Side-chain recognition between a nanobody and a Sel1 repeat protein

The target is a Sel1 repeat-containing protein from Bartonella australis, possibly a single domain of it. The binder is a nanobody of 118 residues.

Target sequence: MYDYGQGAAQDYPEAVKWYQLAAQQGHALAQHNLGIIHRDGLGAAQNYEAAYMWSIVSLSQQQNFRTLRLRDHVASQLSQKQIARAQKATQLCINSDYKNC

Starting nanobody: QVKLEESGGGLVQAGGSLRLSCAASGSTFGIQPMGWFRQAPGKEREFVADIELVAGLKYYADSVKGRFTIYRDNYKNTVYLQMNSLKPEDTAVYYCNARLLVDNTDYWGQGTQVTVSS

The predicted pose of the binder on its target:
């Protein structure tokens, strides 16, 4: 059996595609997983602002201690300007019914 | 499907130590995170600790910080929970939990009993 520590790049891009589709349908766990993907650079480039946005979008639908943990971790890595930018992106995502994220 | 097998539970006196193991097998692609919950009689299942297998980040419930340590074996899909300075209130069934990133599914072991006597 293959441990994904070694094969992350091959299998993660396909997972990213499926999570993007599910997240656009409003699935909070998919939105959480996109946050993890962007925080850790799993099949997508590492992007703490995107991870912050997805964590807040997910929390707006479903409170979850692991998603709160994700939000707090990535927030500690961002400047106030970056947080404000990510909060604006969050509003655009939610206002477009998760289509323009 | 993921199968989780716990081991290492038992009876121990207060102040003692135990080490729990959880081995994952089956379709383990994208396990993230993996860890432990516990349930005492008459109480809800509560989070104990987990480890994010890719990032290596560890998280502990406040009630176990400084006493419990979670870690993994890099060559096996196995996580361990070292439990030191055990107290009677740590008595519970301990359940291994794994979340698969790719299918959004929580998997649970059958549980292992930890009993801490005074």
């Amino acid at each position: 059996m293959y441990d994904y520590g070694q094969g992350a790049a091959q299998d993660y891009p396909e997972a990213v595609k499926w999570y993007q589709l599910a997240a656009q349908q409003g699935h909070a766990l998919a939105q959480h997983n996109l946050g993890i993907i962007h925080r850790d650079g799993l099949g997508a480039a590492q992007n703490y602002e995107a991870a912050y946005m997805w964590s807040i979008v997910s929390l707006s639908q479903q409170q979850n201690f692991r998603t709160l943990r994700l939000r707090d971790h990535v927030a500690s890595q961002l400047s106030q300007k970056q947080i404000a930018r990510a909060q604006k992106a969050t509003q655009l995502c939610i206002n477009s019914d998760y289509k323009n994220c | 499907q993921v199968k989780l097998e716990e081991s290492g539970g038992g009876l121990v006196q207060a102040g003692g130590s135990l080490r729990l193991s959880c081995a994952a097998s089956g379709s383990t692609f994208g396990i993230q995170p993996m860890g432990w919950f516990r349930q005492a009689p008459g109480k809800e299942r509560e989070f104990v600790a987990d480890i994010e297998l890719v990032a290596g980040l560890k998280y502990y419930a406040d009630s176990v910080k400084g006493r419990f340590t979670i870690y993994r074996d890099n060559y096996k899909n196995t996580v361990y929970l070292q439990m030191n300075s055990l107290k009677p209130e740590d008595t519970a069934v301990y359940y291994c939990n794994a979340r698969l990133l790719v299918d959004n599914t929580d998997y649970w072991g059958q549980g292992t009993q930890v009993t801490v006597s005074s």

The site combines the target's N-terminal loop, around Tyr4, with a helical surface bearing Tyr12, Tyr19, Asn33 and Ile37, and a largely polar stretch including Arg39, Asp40, Arg66, Arg69 and His73. Both chains are numbered sequentially, without an antibody numbering scheme. All structures and outcomes here come from computation, not measurement. Substitutions are always in the binder, and each trial modifies the current lead, initially the starting nanobody.

The first trial is F29L+D50N+D103E. In the binder, Phe29 of CDR1 rests on target Tyr4, Asp50 of CDR2 forms salt bridges with target Arg66 and Arg69, and Asp103 of CDR3 grazes target Tyr19. Predicted binding seems far weaker than for the current lead, and no reliable pose emerges. Neutralizing Asp50 is a plausible cause, although three simultaneous changes leave this open.

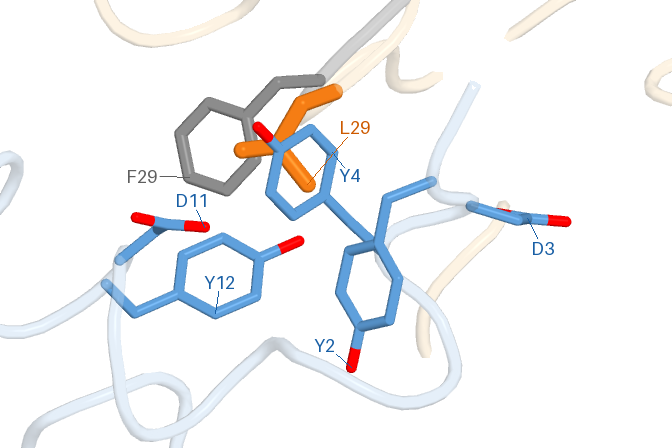
F29L overlaid on the earlier pose near target Tyr4, with the old side chain gray, the new one orange and target residues blue. Here and below, any dashes link polar atoms that lie close in one sampled model; the text goes by what most predictions agree on, which may be fewer bonds.

In D50W+L101V+D106Q, the bridging Asp50 changes along with two CDR3 residues. Leu101 lies against target Asn33 and hydrogen-bonds through its backbone to Tyr19 and Asn33, while Asp106 only brushes target Arg66. The combination is predicted to weaken binding greatly. The model cannot place the variant with confidence; lost negative charge and a shorter side chain at 101 could both contribute.

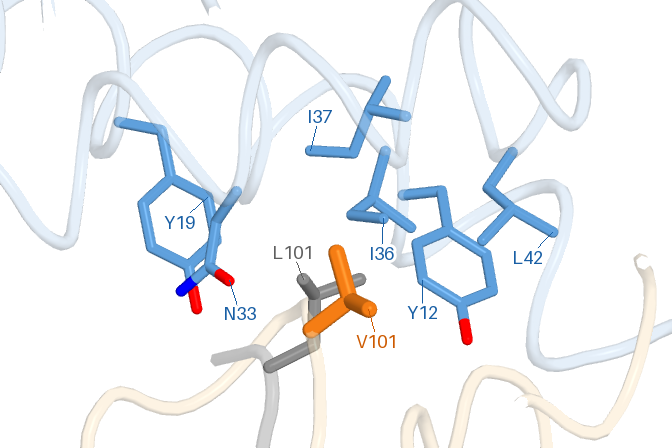
L101V beside target Tyr19, Asn33 and Ile37.

D50Y alters only the aspartate paired with the two target arginines. In this variant the modelled interaction is severely weakened, leaving no dependable pose. Tyrosine is bulky and uncharged, so the likely inference is that this spot needs a compact carboxylate.

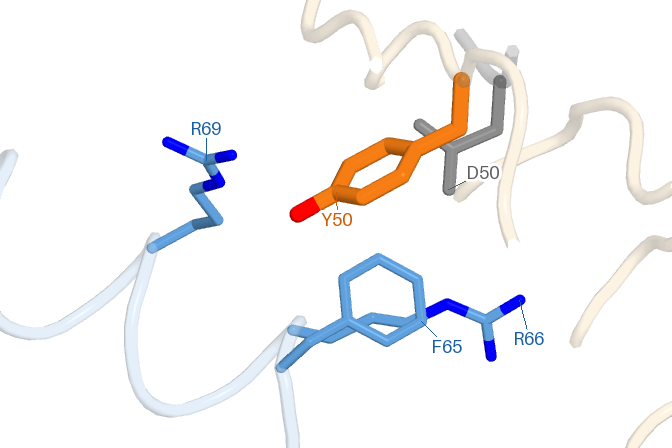
D50Y with target Phe65, Arg66 and Arg69.

D50N+E52Y+L57W lies wholly in CDR2. Besides Asp50, it replaces Glu52, which bridges target Arg39 and Arg69 close to Asp40, and Leu57, which leans on target His73. This set tends to make predicted binding much worse, again without a trustworthy pose. Removing both acids presumably leaves the target's arginines uncompensated.

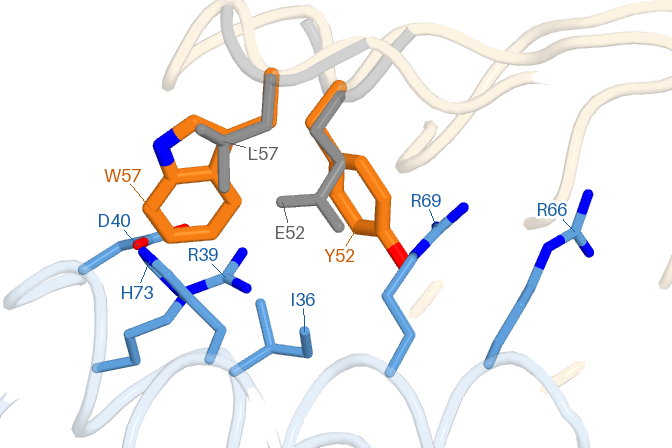
E52Y and L57W overlaid on the earlier pose near target Arg39, Arg69 and His73.

The next trial is T28I+F29S+V102L. Thr28 skims target Met1 and Tyr4, Phe29 rests on Tyr4, and the backbone of Val102 in CDR3 hydrogen-bonds to target Tyr19. The binder's predicted hold tightens, and the variant becomes the current lead. Ile28 has no steady contact in this model and Ser29 only grazes target Gly7 and Ala8, but Leu102 packs against target Asp11 and Tyr12, and binder Asn104 settles on Tyr19. Leucine's longer reach may explain the gain, though it is not tested alone.

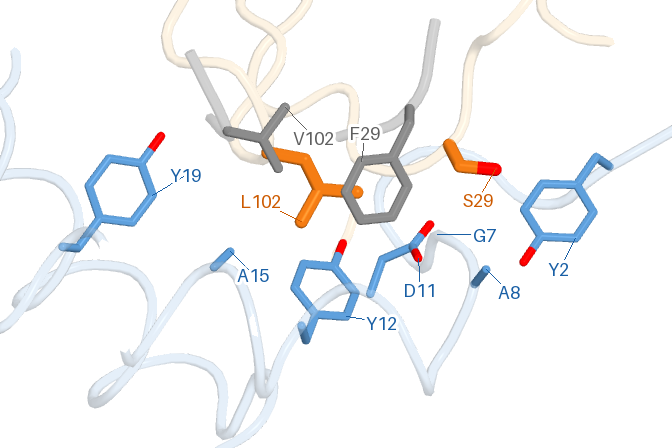
F29S and V102L with target Gly7, Ala8, Asp11 and Tyr12.

P33R replaces a CDR1 proline that sits against target Arg66. Computed binding strength seems lower than for the current lead. Arg33 still packs on Arg66 but brings positive charge near both it and target Arg69, which is probably unfavorable. The hydrogen bonds from binder Gln32 to target Asp40 and from binder Asn97 to Arg66 disappear, and binder Arg99 no longer sits near Arg66.

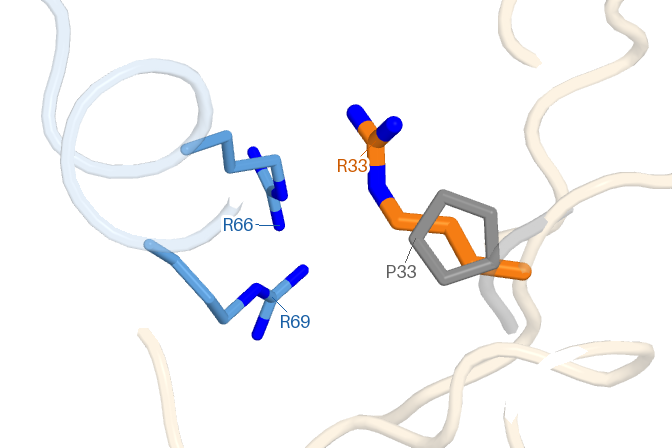
P33R beside target Arg66 and Arg69.

P33R+M34I+R99W repeats that substitution with two others. Met34 of CDR1 hardly reaches target Tyr4, and Arg99 of CDR3 lies near the like-charged target Arg66. Together they improve predicted binding, and all three are carried forward. Trp99 packs on target Asn33, while Ile34 has no steady contact. Binder Leu101 moves from Asn33 onto target Tyr19 and Ile37, and Gln32 trades its bond to target Asp40 for one to Tyr12. Since P33R alone is unfavorable, its companions apparently make the difference, perhaps by exchanging a repelled charge for a broad ring.

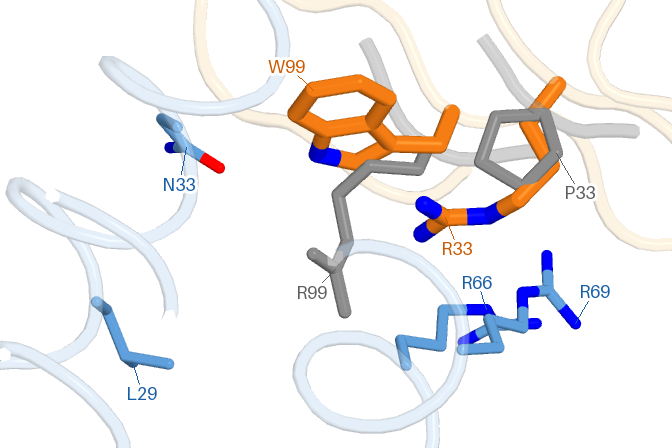
P33R and R99W with target Asn33, Arg66 and Arg69.

I28Y+L57I+L102F changes three aliphatic residues: Ile28, now resting on target Tyr4, Leu57 on His73, and Leu102 on Asp11 and Tyr12. The predicted interaction is greatly weakened. The pose shifts, with Tyr28 only brushing target Asp3, Ile57 staying on His73, and Phe102 reaching target Tyr12, Ala15, Tyr19, Ile37 and Leu42. The larger rings may displace the binder, so broader contact by one residue need not mean a better overall fit.

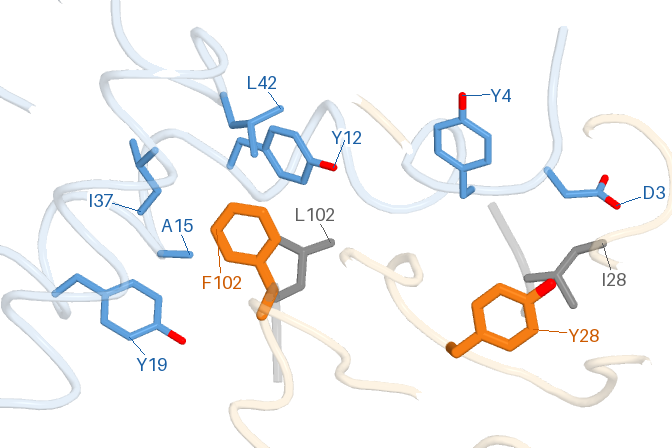
I28Y and L102F with target Asp3, Tyr4, Tyr12 and Tyr19.

Consider Q32H, which replaces the CDR1 glutamine bonded to target Tyr12. It tends to improve computed binding and becomes the current lead. His32 packs against target Ile36 and Asp40 and hydrogen-bonds to Asp40, while binder Leu101 exchanges its packing on Tyr12 and Tyr19 for Asn33. Imidazole offers both a flat face and a hydrogen-bond donor, which plausibly suits this mixed nonpolar and acidic patch.

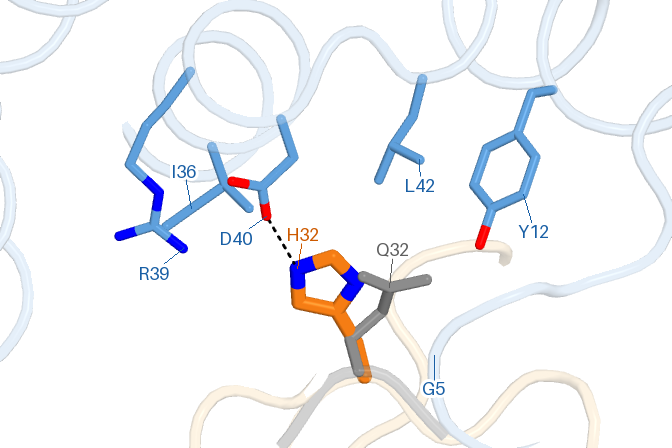
Q32H with target Tyr12, Ile36 and Asp40.

R33G+Y59W+N104D touches all three CDRs. Arg33 lies on target Arg66 and Tyr59 on Arg69, while Asn104 contacts target Leu29 and hydrogen-bonds to Asn33 and, through its backbone, Tyr19. The modelled hold loosens. Trp59 covers Arg69 and His73, but Gly33 makes no steady contact and Asp104 retains only Leu29. Binder His32 also loses its bond to Asp40, and Trp99 leaves Asn33. These losses probably outweigh the added contacts.

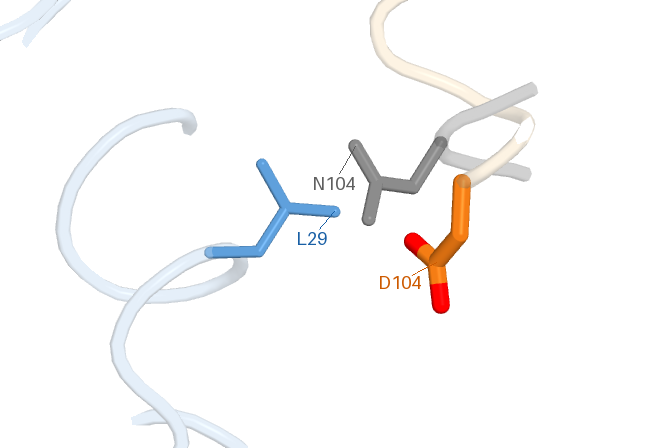
N104D near target Leu29, with the old binder overlaid on the new pose.

V54T alters a CDR2 valine nestled against target Gly5 and Asp40. Predicted binding seems weaker than for the current lead. Thr54 keeps Asp40 but loses Gly5, and binder Leu101 slips from target Asn33 to Ile36. Threonine has nearly the shape of valine, so the cost may come from putting a hydroxyl where a methyl group packed.

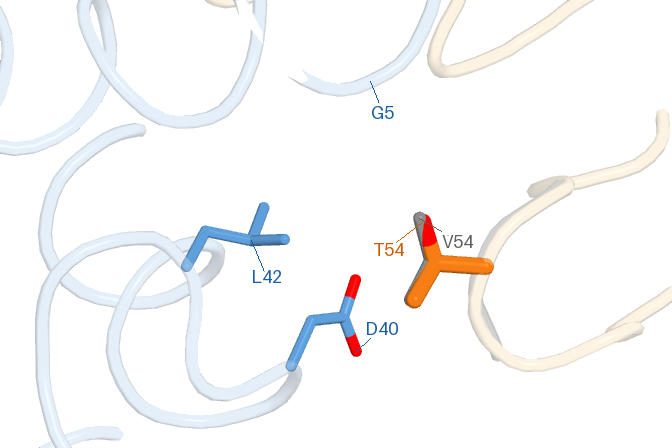
V54T with target Gly5, Asp40 and Leu42.

In S29G+L101Y+L102A, the outgoing Ser29 by now makes backbone hydrogen bonds with target Gln6 and Gly7. Leu101 packs on target Asn33 and Ile37, and Leu102 on Asp11 and Tyr12. The substitutions are predicted to weaken binding sharply, and no credible pose results. Tyrosine may crowd the helical surface, alanine may leave a gap, and glycine may make CDR1 too flexible.

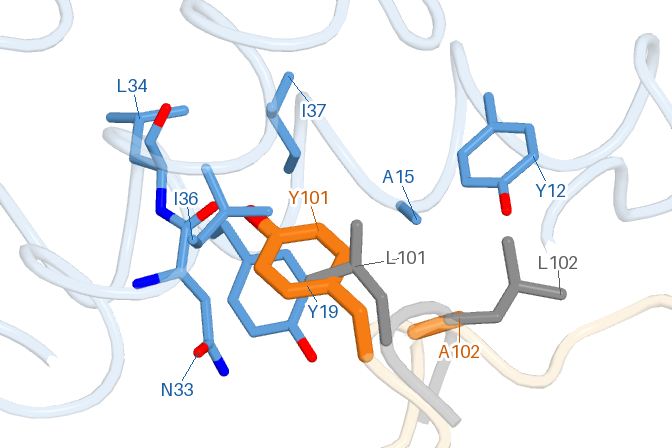
L101Y and L102A overlaid on the earlier pose near target Tyr12, Tyr19 and Ile37.

L53S+Y59G+L101R replaces Leu53 of CDR2, which lies on target Tyr4, Tyr59 on Arg69, and Leu101 on Asn33 and Ile37. The computed interaction is drastically weakened, and the binder's position becomes uncertain. Shrinking two packing residues while placing a charge beside Ile37 probably sacrifices too much nonpolar contact.

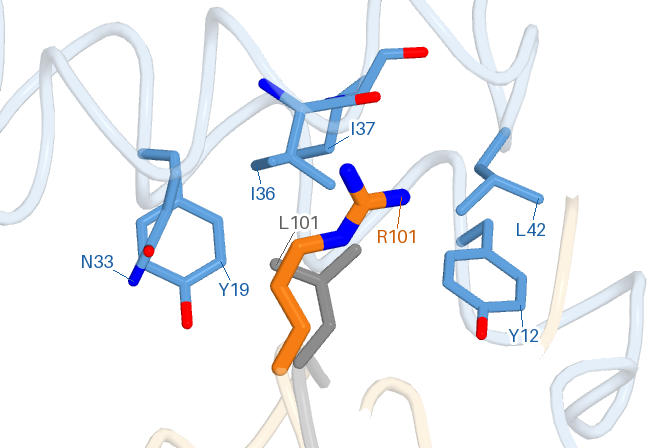
L101R overlaid on the earlier pose near target Tyr19, Asn33 and Ile37.

D103T changes the CDR3 aspartate that grazes target Tyr19. It tends to leave predicted binding about the same, and the current lead stays. Thr103 touches Tyr19 just as lightly, suggesting that charge matters little at this peripheral position.

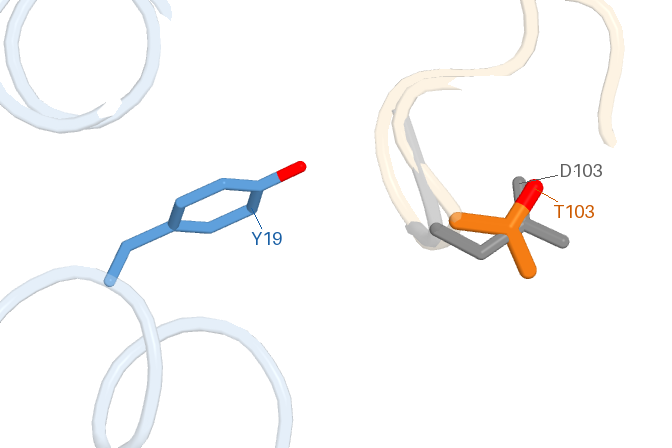
D103T beside target Tyr19.

R33K+E52V+N104R removes Arg33 from beside target Arg66, Glu52 from its bridges to Arg39 and Arg69, and Asn104 from its bonds to Tyr19 and Asn33. The predicted hold loosens greatly, with no convincing pose. Losing an acid and adding a base probably suits the arginine-rich site poorly, though the effects cannot be separated.

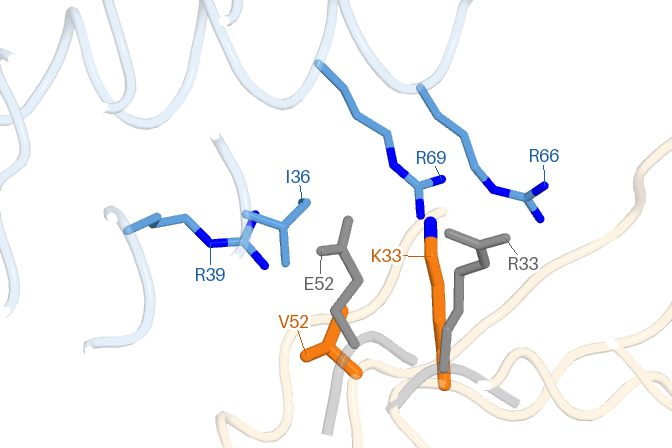
R33K and E52V overlaid on the earlier pose near target Arg39, Arg66 and Arg69.

S29G+I31T+E52R again changes Ser29, on the target's N-terminal loop, and the bridging Glu52. It also replaces Ile31 of CDR1, which packs on target Tyr4 and shares a backbone hydrogen bond with Gly5. Modelled binding seems far weaker than for the current lead, and no reliable pose is found. Charge reversal facing Arg39 and Arg69 is a likely cause, possibly compounded by the CDR1 changes.

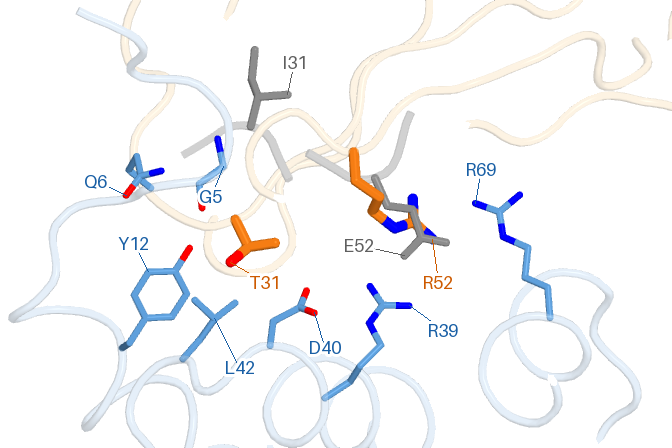
I31T and E52R overlaid on the earlier pose near target Gly5, Arg39 and Arg69.

Y59F+L101R+N104D takes the hydroxyl from Tyr59, which lies on target Arg69, and puts charges in place of Leu101 and Asn104, both touching target Asn33. It weakens predicted binding severely, leaving the pose unresolved. Arginine may fit poorly beside target Ile37, and aspartate lacks asparagine's side-chain donor, but neither is tested alone.

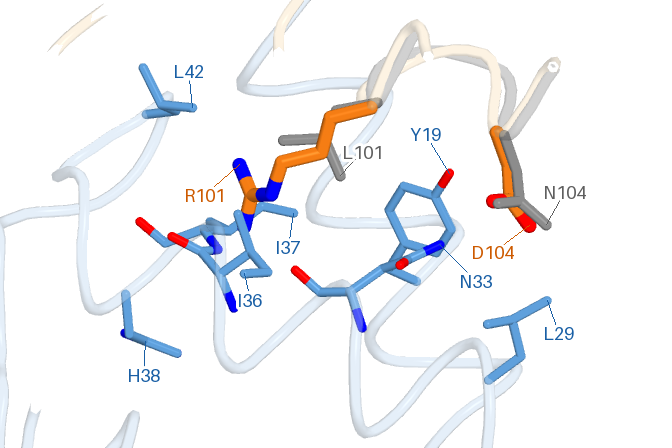
L101R and N104D overlaid on the earlier pose near target Tyr19, Asn33 and Ile37.

In H32N+G56R+D103T, the outgoing His32 packs on target Ile36 and bonds to Asp40, Gly56 of CDR2 has no steady contact, and Asp103 grazes target Tyr19. The predicted interaction is strengthened, making this the current lead. Asn32 only brushes target Gly5, Tyr12 and Leu42, Arg56 finds no steady partner, and Thr103 still grazes Tyr19. Binder Ser29 gains a backbone bond to target Gly5, and Leu101 regains Tyr12. Neighboring residues may settle better, but the substituted residues' own contacts do not explain the gain.

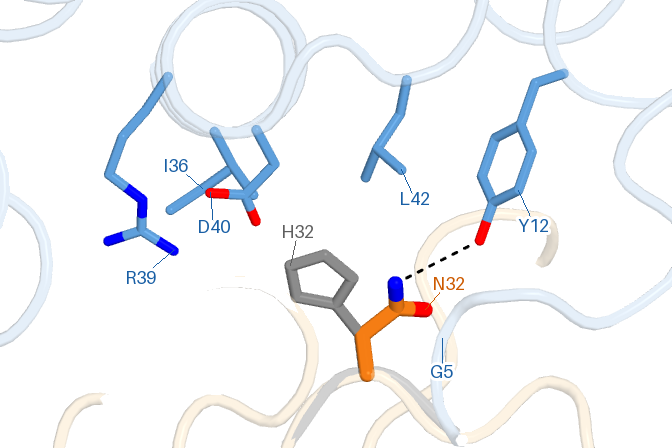
H32N with target Gly5, Tyr12, Asp40 and Leu42.

Y59M+N97F+L102I replaces Tyr59 on target Arg69, Asn97 of CDR3 at the fringe of Arg66, and Leu102 on Asp11 and Tyr12. It tends to worsen computed binding greatly and yields no dependable pose. Loss of the ring at 59, added bulk at 97 or altered branching at 102 could each be responsible.

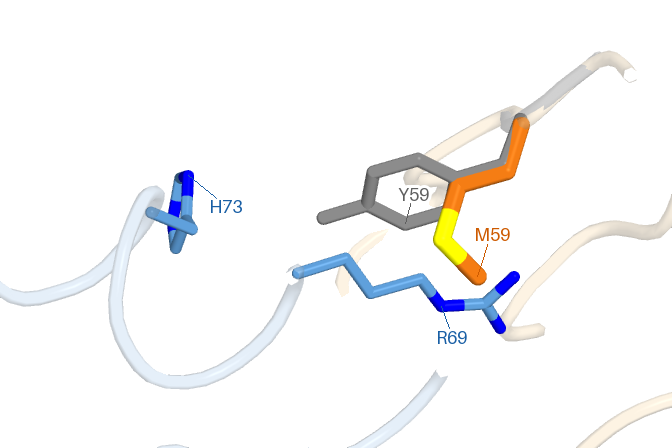
Y59M overlaid on the earlier pose near target Arg69 and His73.

The best design overall is thus the lead produced by H32N+G56R+D103T. Relative to the start it carries T28I+F29S+Q32N+P33R+M34I+G56R+R99W+V102L+D103T, and it is predicted to bind far better, with a confidently modelled interface.

Final nanobody: QVKLEESGGGLVQAGGSLRLSCAASGSISGINRIGWFRQAPGKEREFVADIELVARLKYYADSVKGRFTIYRDNYKNTVYLQMNSLKPEDTAVYYCNAWLLLTNTDYWGQGTQVTVSS

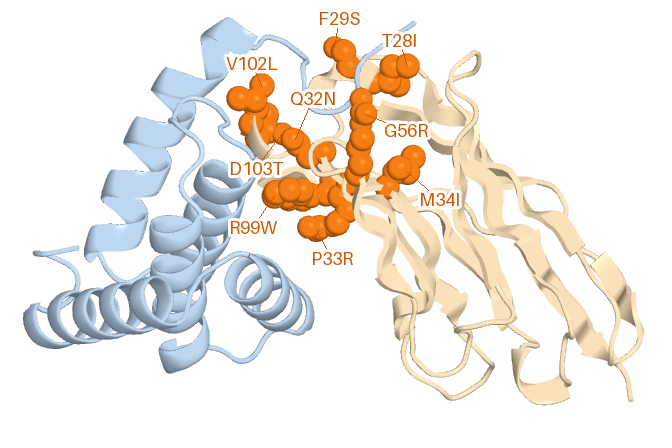
The final complex, with the target pale blue, the binder pale orange and side chains that differ from the start as orange spheres.

The predictions favor a binder that meets target Arg39, Arg66 and Arg69 with carboxylates at positions 50 and 52, flanked by Tyr59 on Arg69, Leu57 on His73 and framework Phe47 on Phe65. At the target's N-terminal loop they favor aliphatic residues, with Ile28, Ile31 and Leu53 around Tyr4 and Val54 against Gly5, plus backbone hydrogen bonds from Ser29 and Ile31. On the helical surface they favor binder Leu101 and Leu102 against the patch formed by Tyr12, Tyr19, Ile36 and Ile37, with Trp99 and Asn104 engaging target Asn33. Binder positions 32 and 103 appear more tolerant.

The predictions argue against giving up either acid, making position 54 polar, or introducing Arg33 into the binder on its own. Variants with aromatic, charged or shortened replacements for the two CDR3 leucines also fare poorly. Only the warnings for positions 33, 50 and 54 rest on single substitutions; the others are inferred from combinations.